# Substitutions in a nanobody against a sugar epimerase

A tryptophan offers its broad indole ring to a binder on one strand of dTDP-4-dehydrorhamnose 3,5-epimerase from Hungatella. Our binder was a nanobody modelled against this site. All structures and effects came from computational prediction, and none was measured.

Target sequence: MGGFKFEQCGNIEGLYLVEPQVFSDERGYNLEAYHAGSFRDAGLDMVFVQDNLSMSAKGTLRGMHFQKNYQQGKLVCVVSGEVFDAVVDIRDGSRTYGQWFGTVLSAETKNMLYVPEGFAHGFLVLSDTAVFMVS

Starting nanobody: QVQLVESGGGLVQAGGSLRLSCAASGFTSRILSTHWYRQAPGKEREWVAAIESNNGNTHYADSVKGRFTISRDNAKNTVYLQMNSLKPEDTAVYYCNVLTLGRGYDFSNYWGQGTQVTVSA

The predicted pose of the binder on its target:
């Protein structure tokens, strides 16, 4: 039983929109943001070694590049607010080298983005503030 | 020379409509998305809508969903904001914002000068 829905972003291999299963009632909600078994079943076999959490003001534009020697895939999640999140495939030898994907990620929709190693990544804060987590 | 030129603002009565235009020129970098923002008197600038350049997908702030529509004319390099059922609280200077990706895969954004929309009761 998979609690996650993985949707490849266009034709870019390994790049997924990830929808978690959300359990809600009148008191709030609960979800698994990551589950190693579920991701492995979807073909995503990774070990996250660091989570970064940041809060950014509206209009903030931030770019992030992967680090070659310690880089692995990243799971991008918006805990509060809304961002426009964009990635570019810069993997050597990729059939989709130089192609990009971007979309709005928000705390309301709870959609996440799984970004393989070898991508450039950036986001633009759309809401008053955004709390942004990268695993 | 990069330029973003907004037009189409004006004075309109509540319940009316306006269409804003954002004409883009001089961009050598790849445009990823175009956004509309607005700033009401005494308020901070707020995001209103976005359109993705590669697939045309659109996104809206809750305050304008169902009333505003963002669209793109690729032949004219122009993005539009159709504003229907306007309310006095929509009164603001509306700004176009373009997110770009450079040859070095650096992200940048550019702002227009803004166009005034005034909605009278």
């Amino acid at each position: 039983m998979g609690g996650f829905k993985f949707e490849q972003c266009g034709n870019i291999e390994g790049l997924y929109l990830v929808e978690p299963q959300v359990f809600s009632d009148e008191r709030g909600y609960n979800l698994e943001a990551y589950h190693a078994g579920s991701f492995r079943d979807a073909g995503l076999d990774m070990v996250f070694v660091q989570d970064n959490l940041s809060m950014s003001a509206k209009g903030t534009l931030r770019g992030m590049h992967f680090q070659k020697n310690y880089q692995q895939g990243k799971l991008v999640c918006v805990v509060s607010g809304e961002v426009f999140d964009a990635v570019v495939d810069i993997r050597d030898g990729s059939r989709t080298y130089g192609q990009w994907f971007g979309t709005v990620l928000s705390a309301e929709t709870k959609n996440m983005l799984y970004v393989p190693e070898g991508f450039a990544h950036g986001f633009l804060v759309l809401s008053d503030t955004a709390v942004f987590m990268v695993s | 020379q990069v330029q973003l030129v907004e037009s189409g603002g004006g004075l309109v009565q509540a319940g009316g409509s306006l269409r804003l235009s954002c004409a883009a020129s001089g961009f050598t970098s790849r445009i990823l998305s175009t956004h509309w923002y607005r700033q009401a008197p005494g308020k901070e600038r707020e995001w209103v809508a976005a359109i993705e350049s590669n697939n045309g997908n659109t996104h809206y702030a809750d305050s304008v969903k169902g009333r505003f529509t963002i669209s793109r004319d690729n032949a004219k390099n122009t993005v539009y904001l159709q504003m229907n059922s306007l309310k006095p609280e929509d009164t603001a200077v509306y700004y176009c914002n373009v997110l770009t990706l450079g040859r070095g895969y650096d992200f940048s954004n550019y702002w227009g000068q803004g166009t005034q929309v005034t909605v009278s009761a």

Numbering runs sequentially along each chain, without an antibody scheme. Initially, CDR1 and CDR2 met the target's tryptophan, W100, and its F84, while CDR3 lay over target L61, A86, V88 and I90. Every substitution was made in the nanobody, and each design was compared with its parent, the best design up to that point.

## Design 1: S33F + H35L

S33F + H35L was computed to be unfavorable. In the parent, both CDR1 residues rested on target F84, and H35 also reached target L124. The variant had no reliable pose, so neither substitution could be singled out.

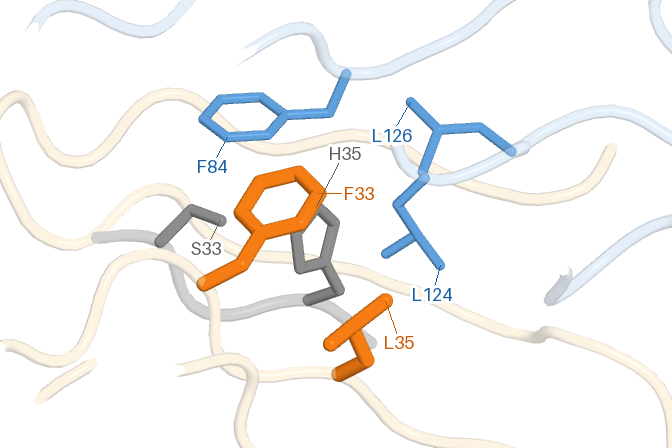
S33F + H35L near target F84, L124 and L126, with old side chains in gray, new ones in orange and target residues in blue. Throughout, dashed lines are the polar contacts of just the one model drawn; the description keeps to bonds found in a majority of the models.

## Design 2: N109Q

N109Q was computed to be favorable and was kept. In CDR3, asparagine had touched target L61, and glutamine reached target L124 as well. The extra methylene probably helped span the two leucines, although binder H35 lost its packing on L124 and binder F107 left target H121.

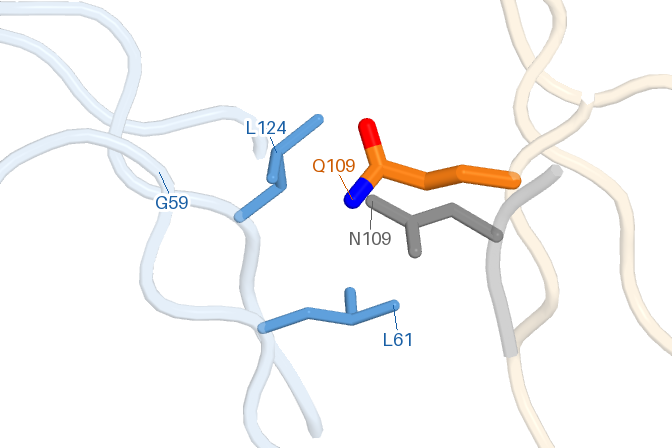
N109Q with target G59, L61 and L124.

## Design 3: L32V

The computed effect of L32V was neutral, so leucine stayed. Both side chains lay against target F84 and W100, suggesting that a smaller aliphatic group served this CDR1 position equally well.

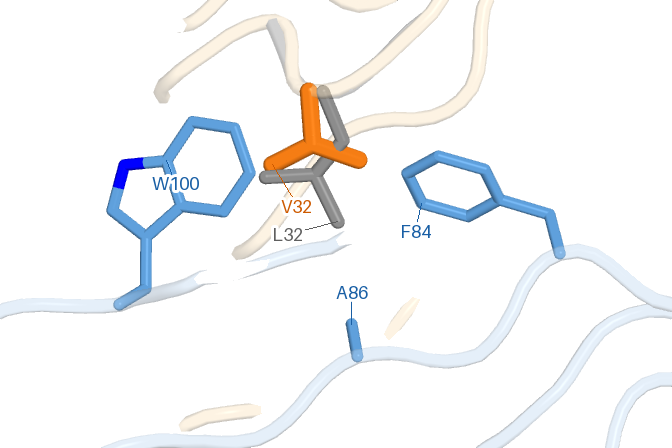
L32V with target F84, A86 and W100.

## Design 4: H35V + F107E

H35V + F107E was computed to be strongly unfavorable. H35 had only grazed the target, whereas F107 had nestled among target L61, M64, A86, G122 and F123. No dependable pose emerged. A carboxylate in that nonpolar hollow was a plausible cause, but H35V may have contributed.

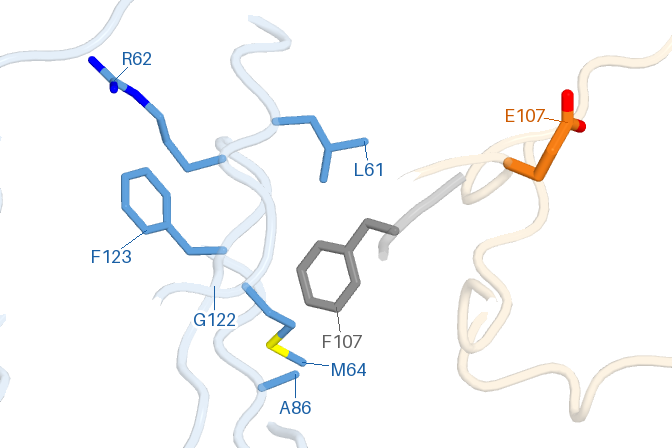
F107E, with the variant laid onto the parent's pose, near target L61, M64, A86, G122 and F123.

## Design 5: R30I + S108Y

R30I + S108Y, computed to be favorable, gave the next parent. In CDR1, arginine's hydrogen bond to the backbone of target G98 gave way to isoleucine packing on target W100. In CDR3, S108 had made no lasting contact, and tyrosine just brushed target L61. Covering the indole may have helped, though the two substitutions were never separated.

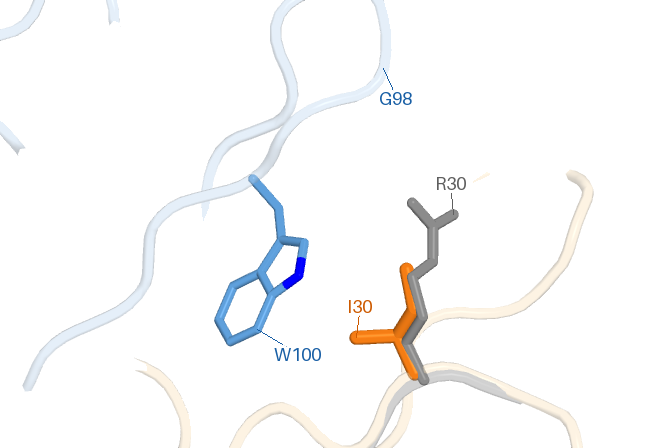
R30I with target G98 and W100.

## Design 6: I31V + L101K

I31V + L101K was computed to be very unfavorable. Either residue at position 31 of CDR1 scarcely met target W100. In CDR3, L101 had lain against target M64, V88 and W100, and lysine retained only V88. A charge on this greasy surface was the likelier problem, but several other contacts also shifted.

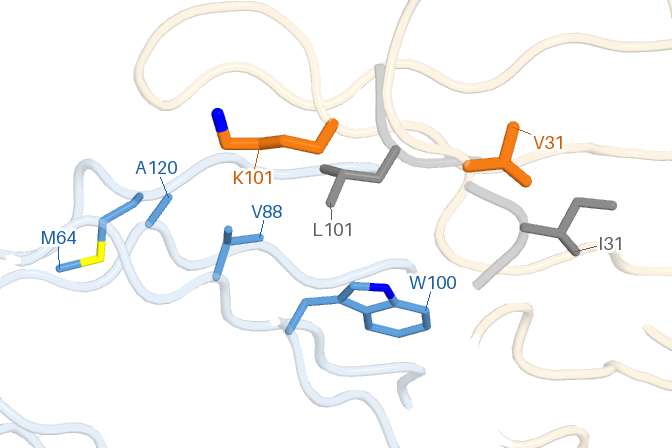
I31V + L101K with target M64, V88, W100 and A120.

## Design 7: L32I

L32I made no appreciable computed difference and was not adopted. Isoleucine preserved the packing on target F84 and W100, with some rearrangement around binder H35 and E52. Position 32 thus appeared to tolerate varied aliphatic shapes.

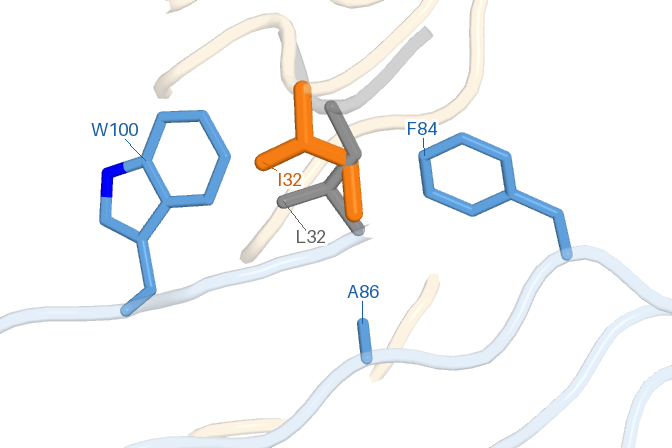
L32I with target F84, A86 and W100.

## Design 8: Y105F

Y105F was computed to be neutral, leaving the parent in place. Both rings sat on target M64, V88 and I90, so the hydroxyl of this CDR3 tyrosine apparently added little.

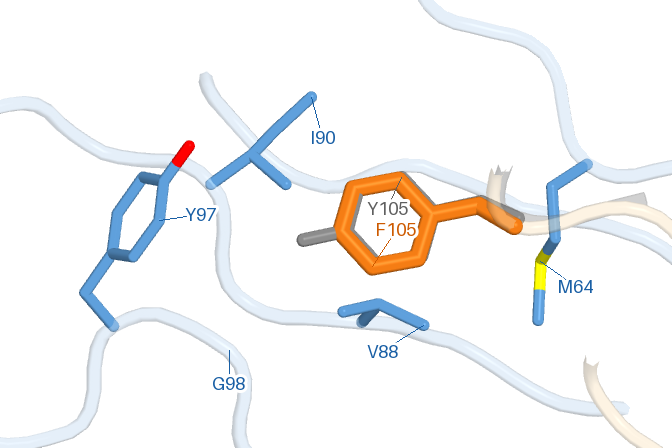
Y105F with target M64, V88 and I90.

## Design 9: Y105M

For Y105M, the computed effect was neutral, and tyrosine was retained. Methionine covered the same target residues and added a backbone-to-backbone hydrogen bond with target M64, while binder L101 slipped off target V88. Nonpolar bulk seemed to matter more than aromaticity.

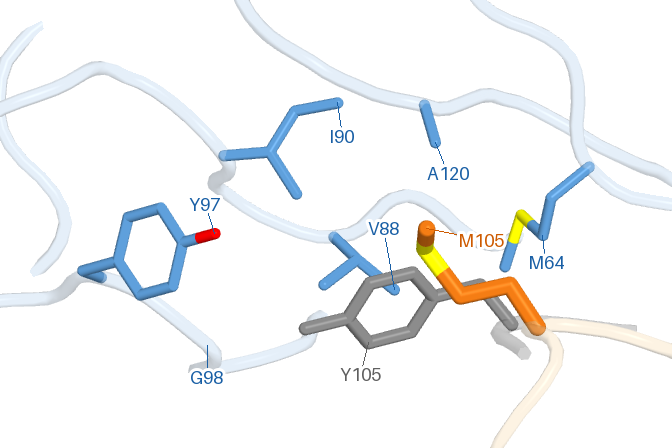
Y105M with target M64, V88 and I90.

## Design 10: S33T

S33T was computed to be strongly unfavorable. Serine and threonine both contacted target F84, so the contacts did not explain the loss. There may have been no room for an extra methyl group, or branching may have disturbed CDR1.

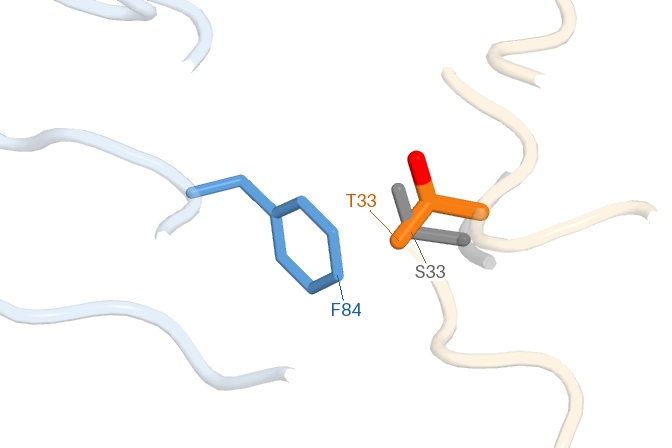
S33T with target F84.

## Design 11: L101I + Y105E

L101I + Y105E was computed to be highly unfavorable. Both new residues touched only target M64: position 101 lost target V88 and W100, and position 105 lost V88 and target I90. Binder Q109 also left target L61. Glutamate probably suited this hydrophobic patch poorly, although isoleucine's different branching could have shared the blame.

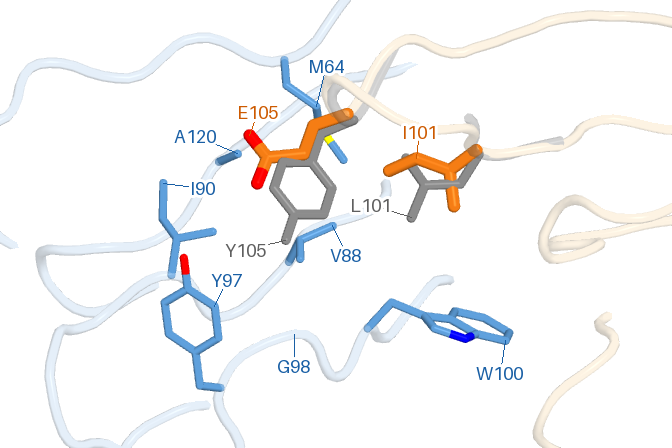
L101I + Y105E with target M64, V88, I90 and W100.

## Design 12: E52N + Q109I

A large unfavorable effect was computed for E52N + Q109I. In CDR2, E52 had hydrogen-bonded to target T103 and the backbone of target V104. Asparagine instead met target F84 and bonded to the backbone of target G102. Isoleucine kept glutamine's contacts with target L61 and L124. With other contacts moving too, the cause remained unresolved.

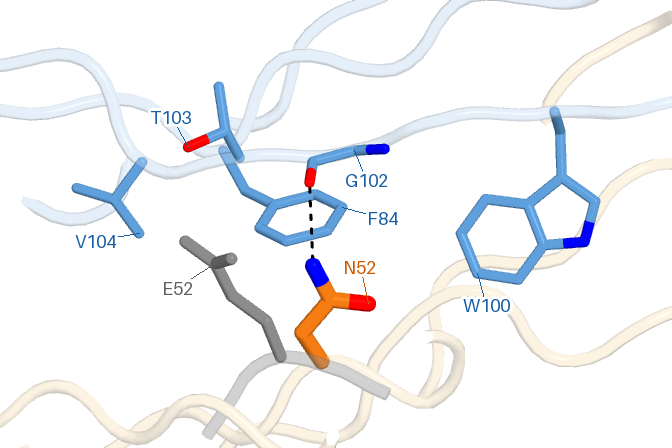
E52N with target F84, G102, T103 and V104.

## Design 13: Q109Y

Q109Y was computed to be very unfavorable. Tyrosine touched target L61 and L124 just as glutamine had, so the contacts offered no explanation. A rigid ring may have fitted less comfortably than a slender, flexible chain.

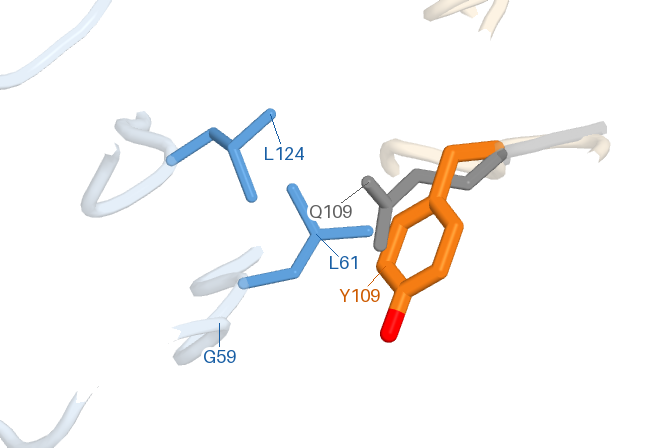
Q109Y with target G59, L61 and L124.

## Design 14: F107Y

F107Y was computed to be unfavorable. Tyrosine formed hydrogen bonds to the backbone of target A86 and G122 and touched target H121, but gave up target M64 and F123. The new bonds perhaps failed to repay the cost of burying a hydroxyl and shifting the ring.

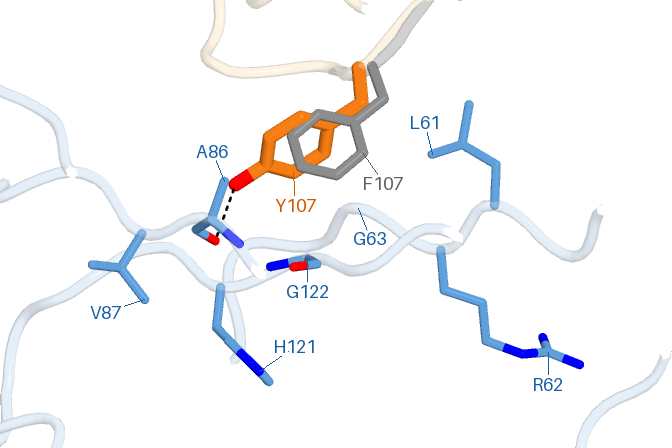
F107Y with target L61, A86, H121 and G122.

## Design 15: F107L

F107L was computed to be favorable and was carried forward. Leucine kept target L61, M64 and G122, exchanging target A86 and F123 for G63. Binder Y105 also gained a backbone-to-backbone hydrogen bond with M64. A smaller nonpolar side chain may have let CDR3 settle closer to that target loop.

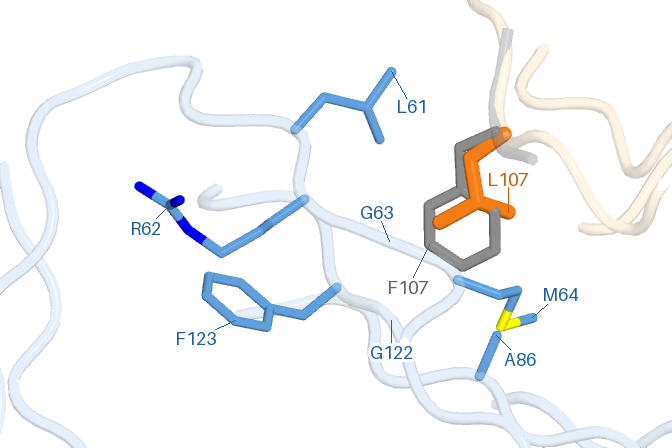
F107L with target L61, G63, M64 and G122.

## Design 16: E52V

The computed effect of E52V was favorable, and it was kept. Glutamate's hydrogen bonds to target T103 and V104 were replaced by valine packing on target F84, W100 and G102. Binder S53 came against W100, N54 bonded to its backbone, and H35 met F84, while binder L32, L99 and L101 each shed some packing. A compact, uncharged residue probably let CDR2 close onto the aromatic surface.

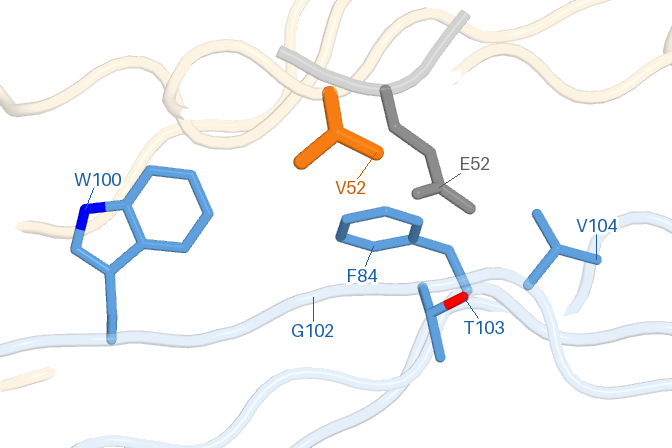
E52V with target F84, W100, G102, T103 and V104.

## The resulting nanobody

The best design overall combined R30I + E52V + F107L + S108Y + N109Q. It was computed to be far more favorable than the start, with a confidently predicted interface.

Final sequence: QVQLVESGGGLVQAGGSLRLSCAASGFTSIILSTHWYRQAPGKEREWVAAIVSNNGNTHYADSVKGRFTISRDNAKNTVYLQMNSLKPEDTAVYYCNVLTLGRGYDLYQYWGQGTQVTVSA

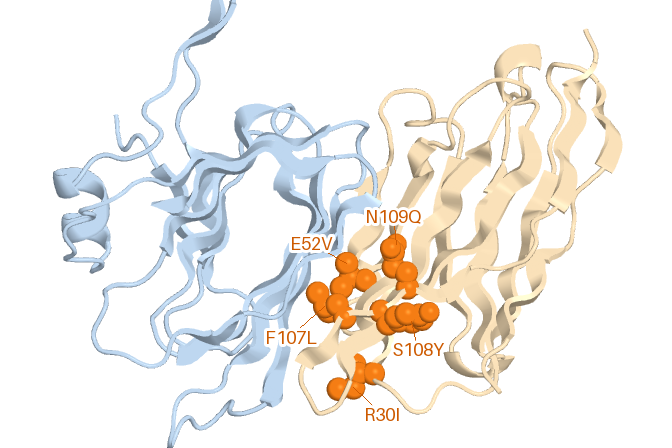
The whole final complex, with the target in pale blue, the binder in pale orange and side chains that differ from the start as orange spheres.

## What this target wants from a binder

The predictions favored nonpolar cover for two target surfaces. Around target F84 and W100, they favored valine at binder position 52, an aliphatic residue at 32 and a small serine at 33. Isoleucine at 30 also suited this surface, though it was only tested alongside Y108.

Over target L61, M64, V88 and I90, they favored leucine at binder position 107, retained leucine at 101, and accepted tyrosine, phenylalanine or methionine at 105. Glutamine was preferred at 109, beside target L124. Untested framework contacts completed the modelled interface, with binder E44 and R45 engaging target K58 and binder W47 resting on target L126.

The predictions argued against threonine at binder position 33 and tyrosine at 107 or 109. Charges at 101, 105 or 107 also looked best avoided, although each was tried with a second substitution. On this site, they tended to favor well-fitted nonpolar side chains over additional side-chain hydrogen bonds.